The target is cholera enterotoxin subunit B: MIKLKFGVFFTVLLSSAYAHGTPQNITDLCAEYHNTQIYTLNDKIFSYTESLAGKREMAIITFKNGAIFQVEVPGSQHIDSQKKAIERMKDTLRIAYLTEAKVEKLCVWNNKTPHAIAAISMAN

The starting antibody Fv, numbered sequentially along each chain, is: VH: QVQLVQSGAEVKKPGASVKVSCKAFGYTFDFHTVHWVRQAPGQGLEWVGWIIILNGYTNYAQKFQGRVTMTRDTSISTAYMELSRLRSDDTAVYYCARAGGWDLEQLIWGQGTMVTVSS VL: DIQMTQSPSSVSASVGDRVTIACRASESVSNWLNWYQQRPGKAPQLLIYAASKLKSGVPSRFSGSGSGTDFTLTINSLQPEDFATYYCQQGYGGHGTFGGGTKLEIK

The two are predicted to dock like this:
Amino acid sequence: MIKLKFGVFFTVLLSSAYAHGTPQNITDLCAEYHNTQIYTLNDKIFSYTESLAGKREMAIITFKNGAIFQVEVPGSQHIDSQKKAIERMKDTLRIAYLTEAKVEKLCVWNNKTPHAIAAISMAN
Amino acid sequence: QVQLVQSGAEVKKPGASVKVSCKAFGYTFDFHTVHWVRQAPGQGLEWVGWIIILNGYTNYAQKFQGRVTMTRDTSISTAYMELSRLRSDDTAVYYCARAGGWDLEQLIWGQGTMVTVSS
Amino acid sequence: DIQMTQSPSSVSASVGDRVTIACRASESVSNWLNWYQQRPGKAPQLLIYAASKLKSGVPSRFSGSGSGTDFTLTINSLQPEDFATYYCQQGYGGHGTFGGGTKLEIK
């Protein structure tokens, strides 16, 4: 988890391709990984949906502009620290939704459908 | 074999309503947004609105507010667009399109449905 | 709604030419700008999303640039299949407004 001075910065980017040195912002962090891209939202989460029983344990968020993102279901390809980070990300998104926090940017894995959240920044 | 299959052509009189269906195949319907776009003969593309399948939330172009309703039935993987109080300038091909909101790498179009409004 | 203005409304060109199409938004749309190609009687096909990202399978002779209010689609070395109508579309304001279209015709 990487924090910025003026924002809350939470991430699940726990891969072997981790950056050389500490990134200064979410955009630089995101650029260090393959299959990622930045979305600039500058808006609060419009809806948060979490599915458990009879389905994959995933979270889906939406924005008023129609954008839709997932938090991946933990799988066998994830190590324990990544699984914990995924659960922390869901906690972060629930809090951001309930507090109507302004999401500045998302870093997403663009090889997933919907695009999967890898990092979030929030700022007023 | 991801595809969207739309209902057949419709001929309607002014003042009637039309309901176009869009059935999804080969992907998880619930996790996407469906857009509706129309094109009158010889004219450009006009965005009608979208529906977030998972929660049913909609957003319509201001021009269609009060005349259009977008719905879905997740049990049969089908999205619907209903346009009421039809007039002759509603004559167009109506397309549905799948997207993850504005995640357009995953964009798939239906084949289009011709709606003709004539007296 | 954000207004999208395309120019030119039509352009004549020859196979092998380079063509540039402009799209202007009435207010900033950041990089939430898409480009579509439509051939007569067919559904539109996405070429470019997020202003500059090529959809998978689109030839590299297509490129997009710009951010904010001014955007450009460039087609290098036109091929016979490129003669079609091109549309920009913004998605920033939650309403997906299209430009008026640019018809690319064979000279």
């Amino acid at each position: 988890m990487i924090k910025l001075k003026f924002g809350v910065f939470f991430t699940v980017l726990l891969s072997s391709a981790y950056a050389h040195g500490t990134p200064q912002n979410i955009t630089d962090l995101c650029a260090e990984y393959h299959n990622t891209q930045i979305y600039t939202l500058n808006d609060k989460i419009f809806s948060y949906t979490e599915s458990l029983a009879g389905k994959r344990e995933m979270a889906i968020i939406t924005f008023k502009n129609g954008a839709i993102f997932q938090v991946e279901v933990p799988g066998s390809q994830h190590i324990d620290s990544q699984k914990k980070a995924i659960e922390r990300m869901k906690d972060t998104l629930r809090i951001a939704y309930l507090t109507e926090a302004k999401v500045e940017k998302l870093c997403v894995w663009n090889n997933k459908t919907p695009h999967a959240i890898a990092a979030i920044s929030m700022a007023n | 074999q991801v595809q969207l299959v739309q209902s057949g052509a419709e001929v309607k009189k002014p003042g009637a309503s039309v309901k176009v269906s869009c059935k999804a195949f080969g992907y998880t319907f619930d996790f996407h947004t469906v857009h509706w776009v129309r094109q009158a003969p010889g004219q450009g593309l006009e965005w009608v609105g979208w529906i977030i399948i998972l929660n049913g939330y909609t957003n319509y172009a201001q021009k269609f507010q009060g005349r259009v309703t977008m719905t879905r039935d997740t049990s049969i993987s089908t999205a619907y667009m209903e346009l009421s109080r039809l007039r002759s300038d509603d004559t167009a091909v109506y397309y549905c399109a799948r997207a993850g909101g504005w995640d357009l790498e995953q964009l798939i179009w239906g084949q289009g449905t011709m709606v003709t409004v004539s007296s | 709604d954000i207004q999208m203005t395309q120019s030119p409304s039509s352009v004549s060109a020859s196979v092998g030419d380079r063509v540039t199409i402009a799209c202007r938004a009435s207010e900033s749309v950041s990089n939430w700008l898409n480009w579509y190609q439509q051939r007569p009687g067919k559904a539109p096909q996405l070429l470019i999303y997020a202003a500059s990202k090529l959809k998978s399978g689109v030839p590299s002779r297509f490129s997009g640039s710009g951010s904010g209010t001014d955007f450009t689609l460039t087609i290098n070395s036109l091929q016979p299949e490129d003669f079609a109508t091109y549309y920009c579309q913004q998605g920033y304001g939650g309403h997906g407004t299209f430009g008026g279209g640019t018809k690319l015709e064979i000279k």

Every structure and change in binding described here is a computational prediction, unconfirmed by measurement.

## Trial 1: VH 54, 55 and 57

Should we expect VH L54K, N55A and Y57W to leave binding intact, or change it? The prediction is a large change for the worse.

In the starting CDR-H2, L54 rests against target T49 and I60, N55 hydrogen-bonds to target S47, and Y57 covers target F46 and S47. The variant cannot be placed reliably, so its contacts are unknown. A charge beside nonpolar surface or a missing hydrogen bond could each contribute. The start remains the parent sequence.

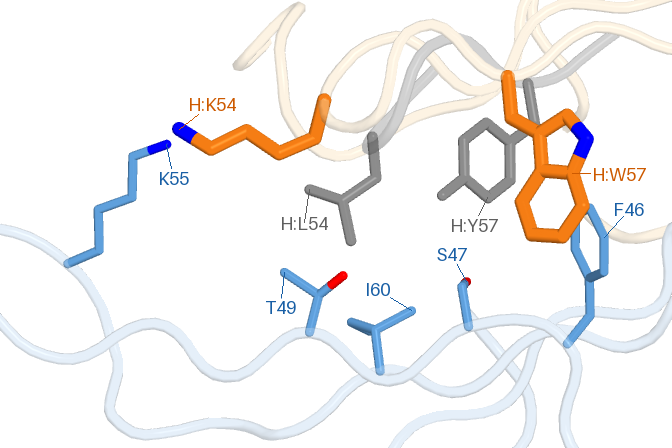
VH Y57W and L54K overlaid on the parent's pose, with old side chains gray, new ones orange, and target F46, S47, T49, K55 and I60 blue. Only one of the repeated predictions is pictured each time, with dashes for its possible hydrogen bonds; a bond that most other predictions lack is treated as absent in the text.

## Trial 2: VH 54 and 103, VL 91

What is the expected effect of VH L54S, VH D103R and VL G91E? They are expected to diminish binding.

Serine shortens the side chain that meets target T49 and I60, arginine reverses the charge of a hydrogen-bond partner of target H115, and glutamate adds bulk beside target N65. Without a dependable model of the variant, we cannot apportion the blame.

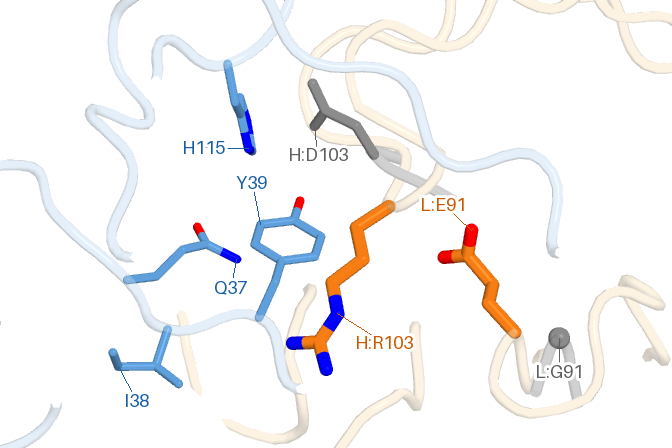
VH D103R and VL G91E, with target Q37, I38, Y39 and H115.

## Trial 3: VL 30

Does VL S30I reduce binding? No, it is predicted to increase it.

This CDR-L1 serine has no lasting contact, whereas isoleucine reaches target T40. Its branched hydrocarbon plausibly suits the threonine's methyl group. Elsewhere, VH I52 gains contact with target F46. The edit joins the parent sequence.

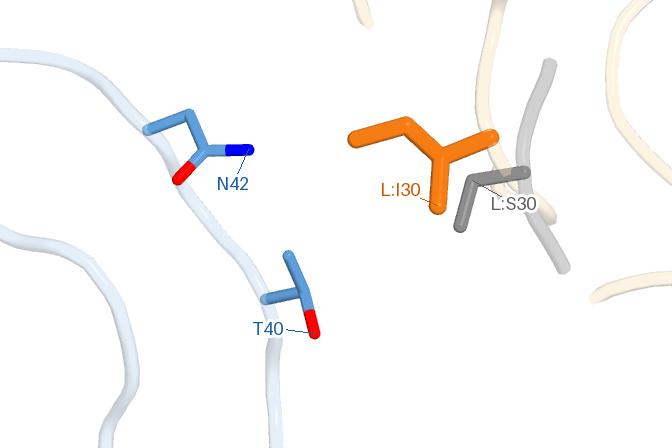
VL S30I, with target T40 and N42.

## Trial 4: VH 52

Should we expect VH I52T to change binding? Predicted binding stays about the same.

Isoleucine lies against target F46 and T62, while the smaller, more polar threonine only grazes T62. VL W32 gains packing against target T40, which may compensate. The parent sequence keeps isoleucine.

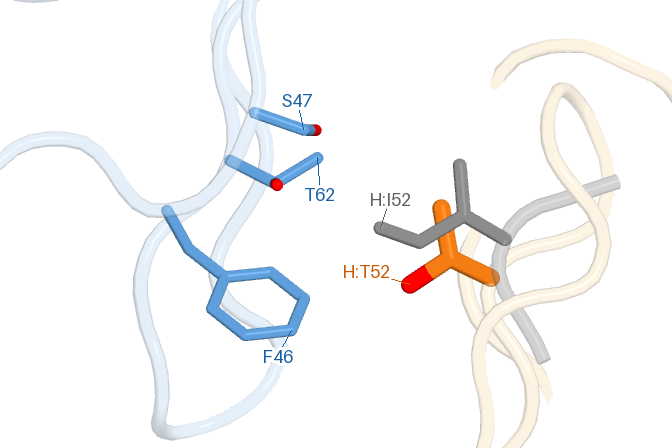
VH I52T, with target F46, S47 and T62.

## Trial 5: VH 54, VL 32 and 92

In short, what should VH L54M, VL W32Y and VL Y92E do to binding? They are expected to diminish it greatly.

In the parent sequence, VL W32 spreads across target Y39, L41, N65 and A67 and hydrogen-bonds to the T40 backbone. VL Y92 bonds to the target's L41 backbone, and VH L54 meets target T49 and I60. Disturbing both patches together may be too much, but the variant yields no trustworthy structure to check this against.

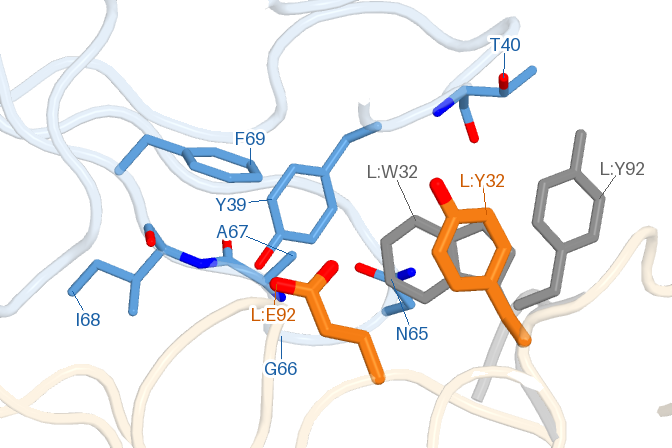
VL W32Y and Y92E overlaid on the parent's pose, with target Y39, T40 and N65 through F69.

## Trial 6: VL 32

Does VL W32L reduce binding? Yes, it is predicted to.

Leucine merely brushes target T40 and N65, giving up tryptophan's broad contact and its hydrogen bond. VL Y92 also loses its bond to target L41, although VH W50 gains one to the target's K64 backbone. Being hydrophobic is apparently not enough at this position.

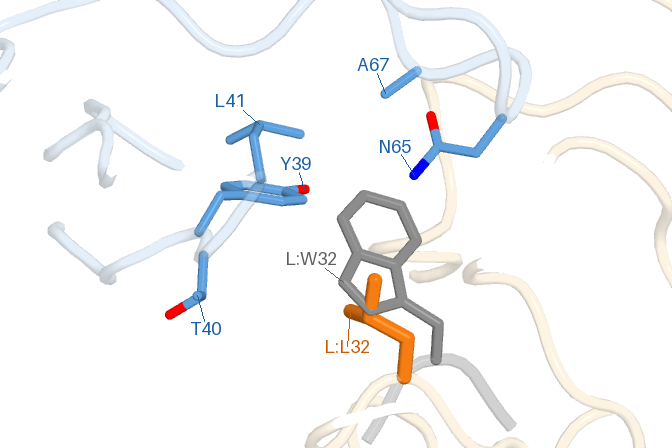
VL W32L, with target Y39, T40, L41, N65 and A67.

## Trial 7: VH 106

Will VH Q106F leave binding intact, or change it? It changes predicted binding for the better.

The residue's own contacts do not explain this: glutamine skims target T113, and phenylalanine holds no steady contact. The benefit may be indirect, through the shape of CDR-H3, since the VH G101 backbone gains a hydrogen bond to target H115 and VH T33 settles against target G66. VL W32 loses contact with target N65. The edit is carried forward.

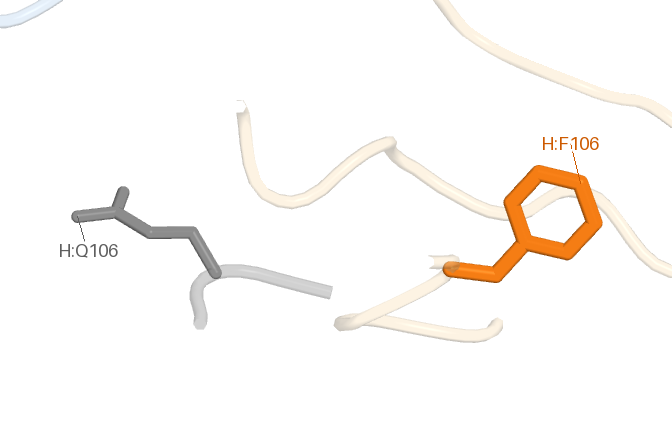
VH Q106F, with the earlier binder overlaid on the new pose and no target residue near enough to draw.

## Trial 8: VH 59

What effect should we expect from VH N59E? A large loss of predicted binding.

Asparagine hydrogen-bonds to the backbone of target K64, whereas glutamate finds no stable partner. The bond from VH N55 to target S47 disappears too. An amide can donate a hydrogen bond to a backbone carbonyl and a carboxylate cannot, which probably accounts for the loss.

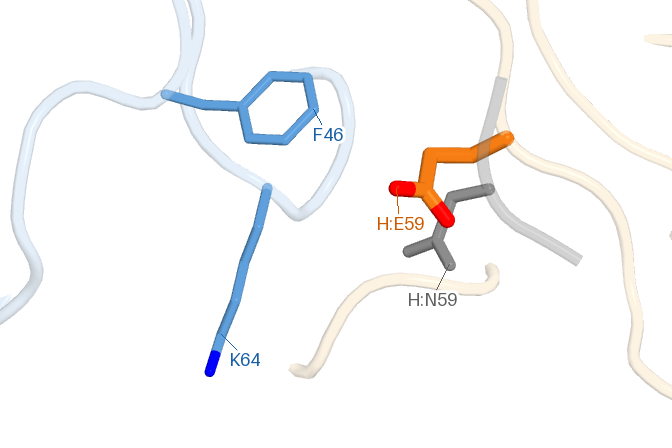
VH N59E, with target F46 and K64.

## Trial 9: VH 33 and 57, VL 91

Do VH T33Q, VH Y57D and VL G91V reduce binding? No, modelled binding roughly holds.

VH Q33 keeps the hydrogen bond to the target's G66 backbone and also reaches I68, while VH D57 largely withdraws from target F46 and S47. VL 91 bonds to target N65 through its own backbone, and valine preserves that. Gains and losses may cancel, and the parent sequence is unchanged.

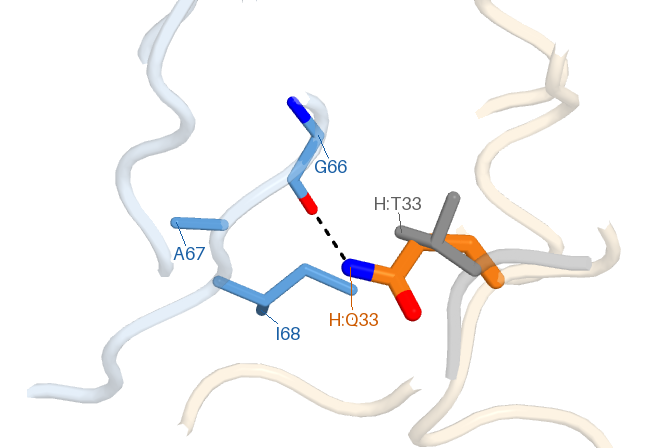
VH T33Q, with target G66, A67 and I68.

## Trial 10: VL 32

Should we expect VL W32H to preserve binding, or alter it? The prediction is a change for the worse.

Histidine retains the contact with target Y39 and the hydrogen bond to the T40 backbone, but no longer covers L41 or A67. VH T33 also loses its packing against target G66. Taken with leucine's result, this suggests that the breadth of tryptophan's double ring matters.

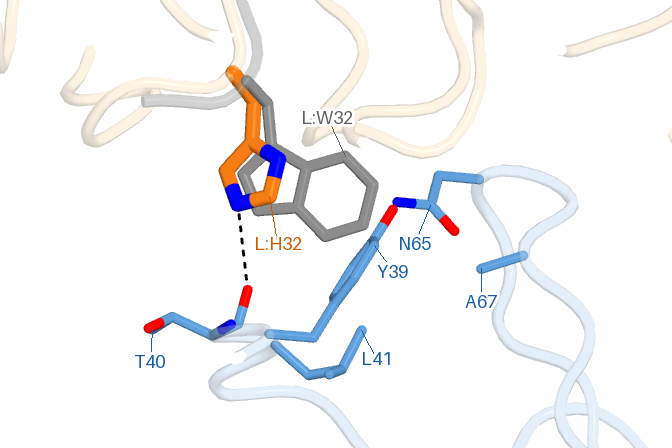
VL W32H, with target Y39, T40, L41, N65 and A67.

## Trial 11: VH 32 and 102, VL 94

What is the expected effect of VH H32Y, VH W102V and VL G94S? Essentially none is predicted.

VH W102 touches target Q37, N110 and H115 and makes a backbone hydrogen bond to Y39; valine keeps only H115. Meanwhile, VH Y32 firms up a faint contact with target T113, and VL S94 does likewise with target K64. These may offset the missing ring. None of the edits is kept.

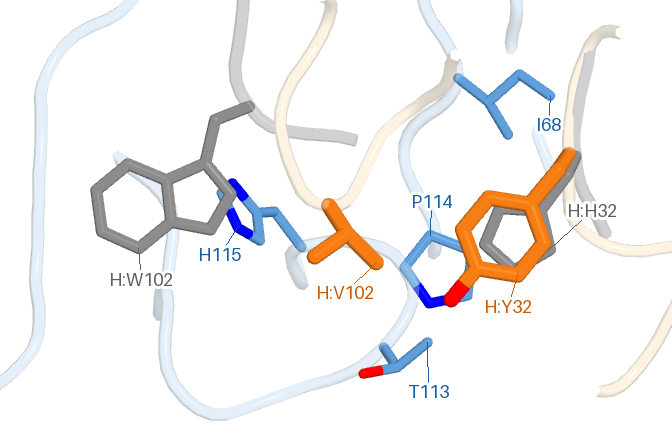
VH W102V and H32Y, with the earlier binder overlaid on the new pose beside target I68, T113, P114 and H115.

## Trial 12: VL 32

Does VL W32L reduce binding now that the parent sequence carries VH F106? Yes, and the predicted loss is large.

Leucine keeps none of tryptophan's hold on target Y39, T40, L41 and A67. VL Y92 also lets go of target L41, and VH G101 loses its bond to target H115, though VH W102 gains packing against target Y39. VL Y92 suffers in both leucine trials, so the tryptophan may help position it.

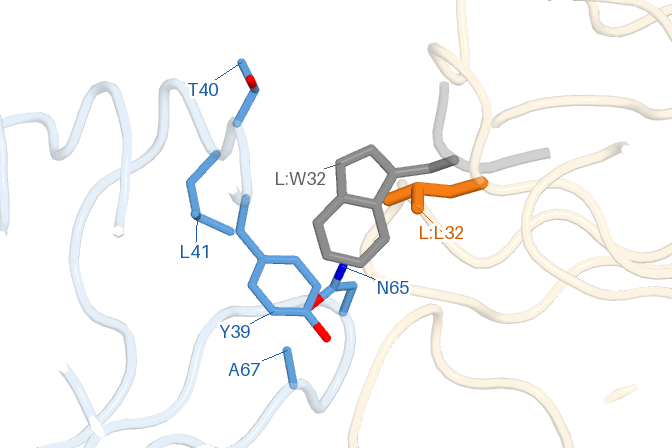
VL W32L, with target Y39, T40, L41, N65 and A67.

## Trial 13: VH 54 and 57, VL 91

Will VH L54F, VH Y57L and VL G91K leave binding intact, or change it? They change predicted binding for the better.

VH F54 keeps leucine's contacts with target T49 and I60 and extends to S51, R56 and M58. VH L57 retains target F46 but gives up S47, and VL K91 preserves the backbone bond to target N65. Nearby, VH D30 gains a salt bridge with target R56, and VH N55 a hydrogen bond to target T49.

A flat ring lying across the target's strands is a plausible source of the gain, although this trial cannot separate the edits. All three enter the parent sequence.

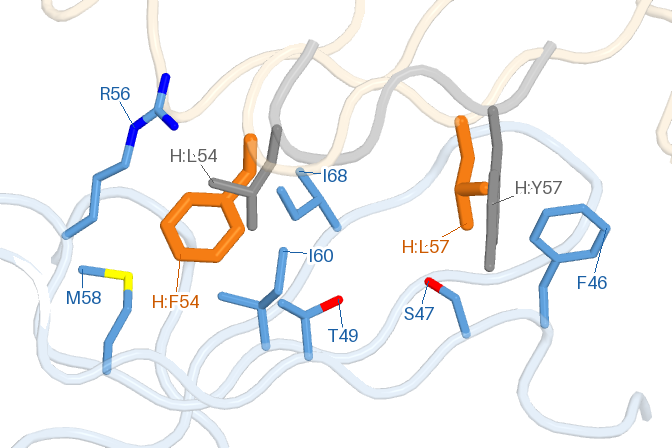
VH L54F and Y57L, with target F46, S47, T49, R56, M58, I60 and I68.

## Trial 14: VH 53 and 104, VL 92

Briefly, what should VH I53M, VH L104Q and VL Y92G do? They are expected to diminish binding sharply.

Neither VH position engages the target steadily, before or after. VL Y92, however, leans on target L41 and hydrogen-bonds to the L41 and N42 backbone, and glycine loses all of this. That makes it the likeliest cause, though the VH edits could disturb their loops.

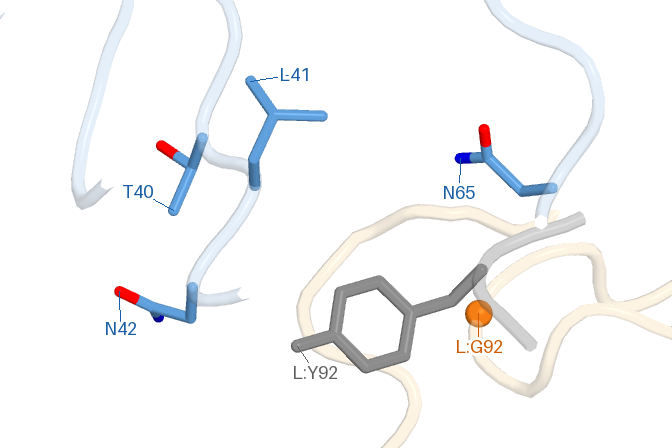
VL Y92G, with target T40, L41, N42 and N65.

## Trial 15: VH 54

Does VH F54S reduce binding? Yes, predicted binding falls steeply.

Serine loses target T49, S51 and R56 and scarcely reaches M58 and I60. The bond from VH G101 to target H115 also goes. Because this edit stands alone, it supports the inference that this patch rewards a large nonpolar side chain.

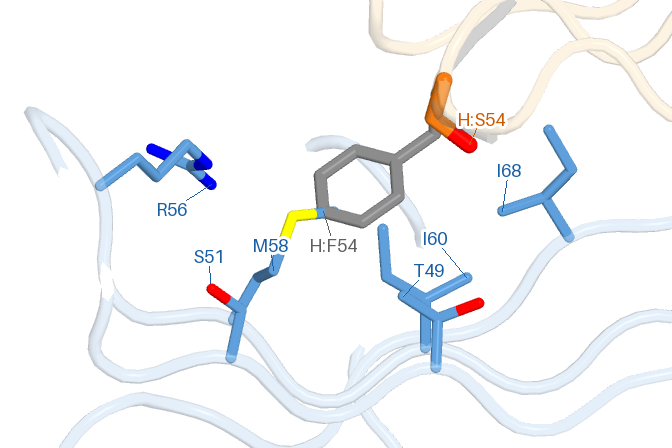
VH F54S, with target T49, S51, R56, M58, I60 and I68.

## Trial 16: VH 50, 103 and 104

Should we expect VH W50L, D103G and L104F to change binding? Yes, the computed change is for the worse.

VH W50 spans target F46, K64, N65 and G66 and hydrogen-bonds to the K64 backbone; leucine keeps only N65 and G66. The salt bridge from VH D30 to target R56 is lost as well. VH 103 and 104 have little contact to lose, so suspicion falls on the missing tryptophan, without proof.

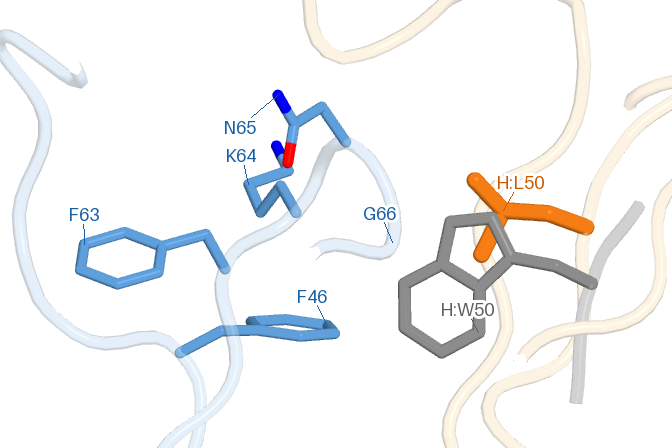
VH W50L, with target F46, F63, K64, N65 and G66.

## Trial 17: VH 32, 52 and 104

What is the expected effect of VH H32A, I52L and L104D? They are expected to weaken binding greatly.

The local contacts explain little. VH L52 keeps target T62 and adds G66 and I68, VH 32 trades one glancing contact for another, and VH 104 stays disengaged. Elsewhere, VH F54 loses target R56 and M58, and VH F31 shifts from target T113 toward I60, so the loops may sit less favorably.

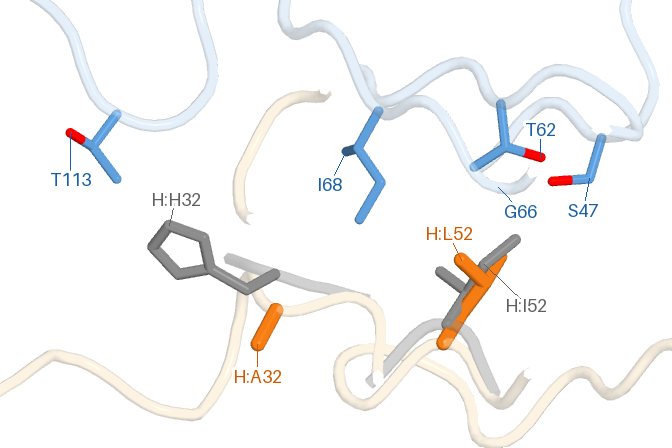
VH I52L and H32A, with target S47, T62, G66, I68 and T113.

## What the target wants

The best design comes from trial 13 and is predicted to bind far better than the start. It carries VH L54F, Y57L and Q106F with VL S30I and G91K: VH: QVQLVQSGAEVKKPGASVKVSCKAFGYTFDFHTVHWVRQAPGQGLEWVGWIIIFNGLTNYAQKFQGRVTMTRDTSISTAYMELSRLRSDDTAVYYCARAGGWDLEFLIWGQGTMVTVSS VL: DIQMTQSPSSVSASVGDRVTIACRASESVINWLNWYQQRPGKAPQLLIYAASKLKSGVPSRFSGSGSGTDFTLTINSLQPEDFATYYCQQKYGGHGTFGGGTKLEIK

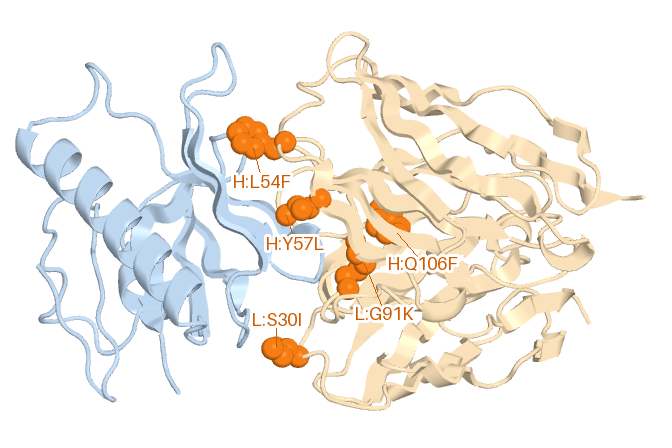
The final complex, with the target pale blue, the binder pale orange, and side chains that differ from the start as orange spheres.

The predictions favor broad aromatic side chains, most clearly phenylalanine at VH 54, over target T49, M58 and I60, and tryptophan at VL 32, against target Y39 through L41. Combined edits suggest similar roles for VL Y92 beside target L41 and VH W50 along target K64 through G66. Isoleucine at VL 30 adds useful contact with target T40, and phenylalanine at VH 106 seems to help indirectly.

They also favor hydrogen bonds to the target's exposed backbone, especially from asparagine at VH 59 to target K64. VH 52 tolerates threonine, and VH 57, VH 102 and VL 91 accept some substitutions, at least alongside other edits.

The predictions argue against shrinking VH 54 or VL 32, stripping the rings from VL 92 or VH 50, and replacing the amide at VH 59 with an acid.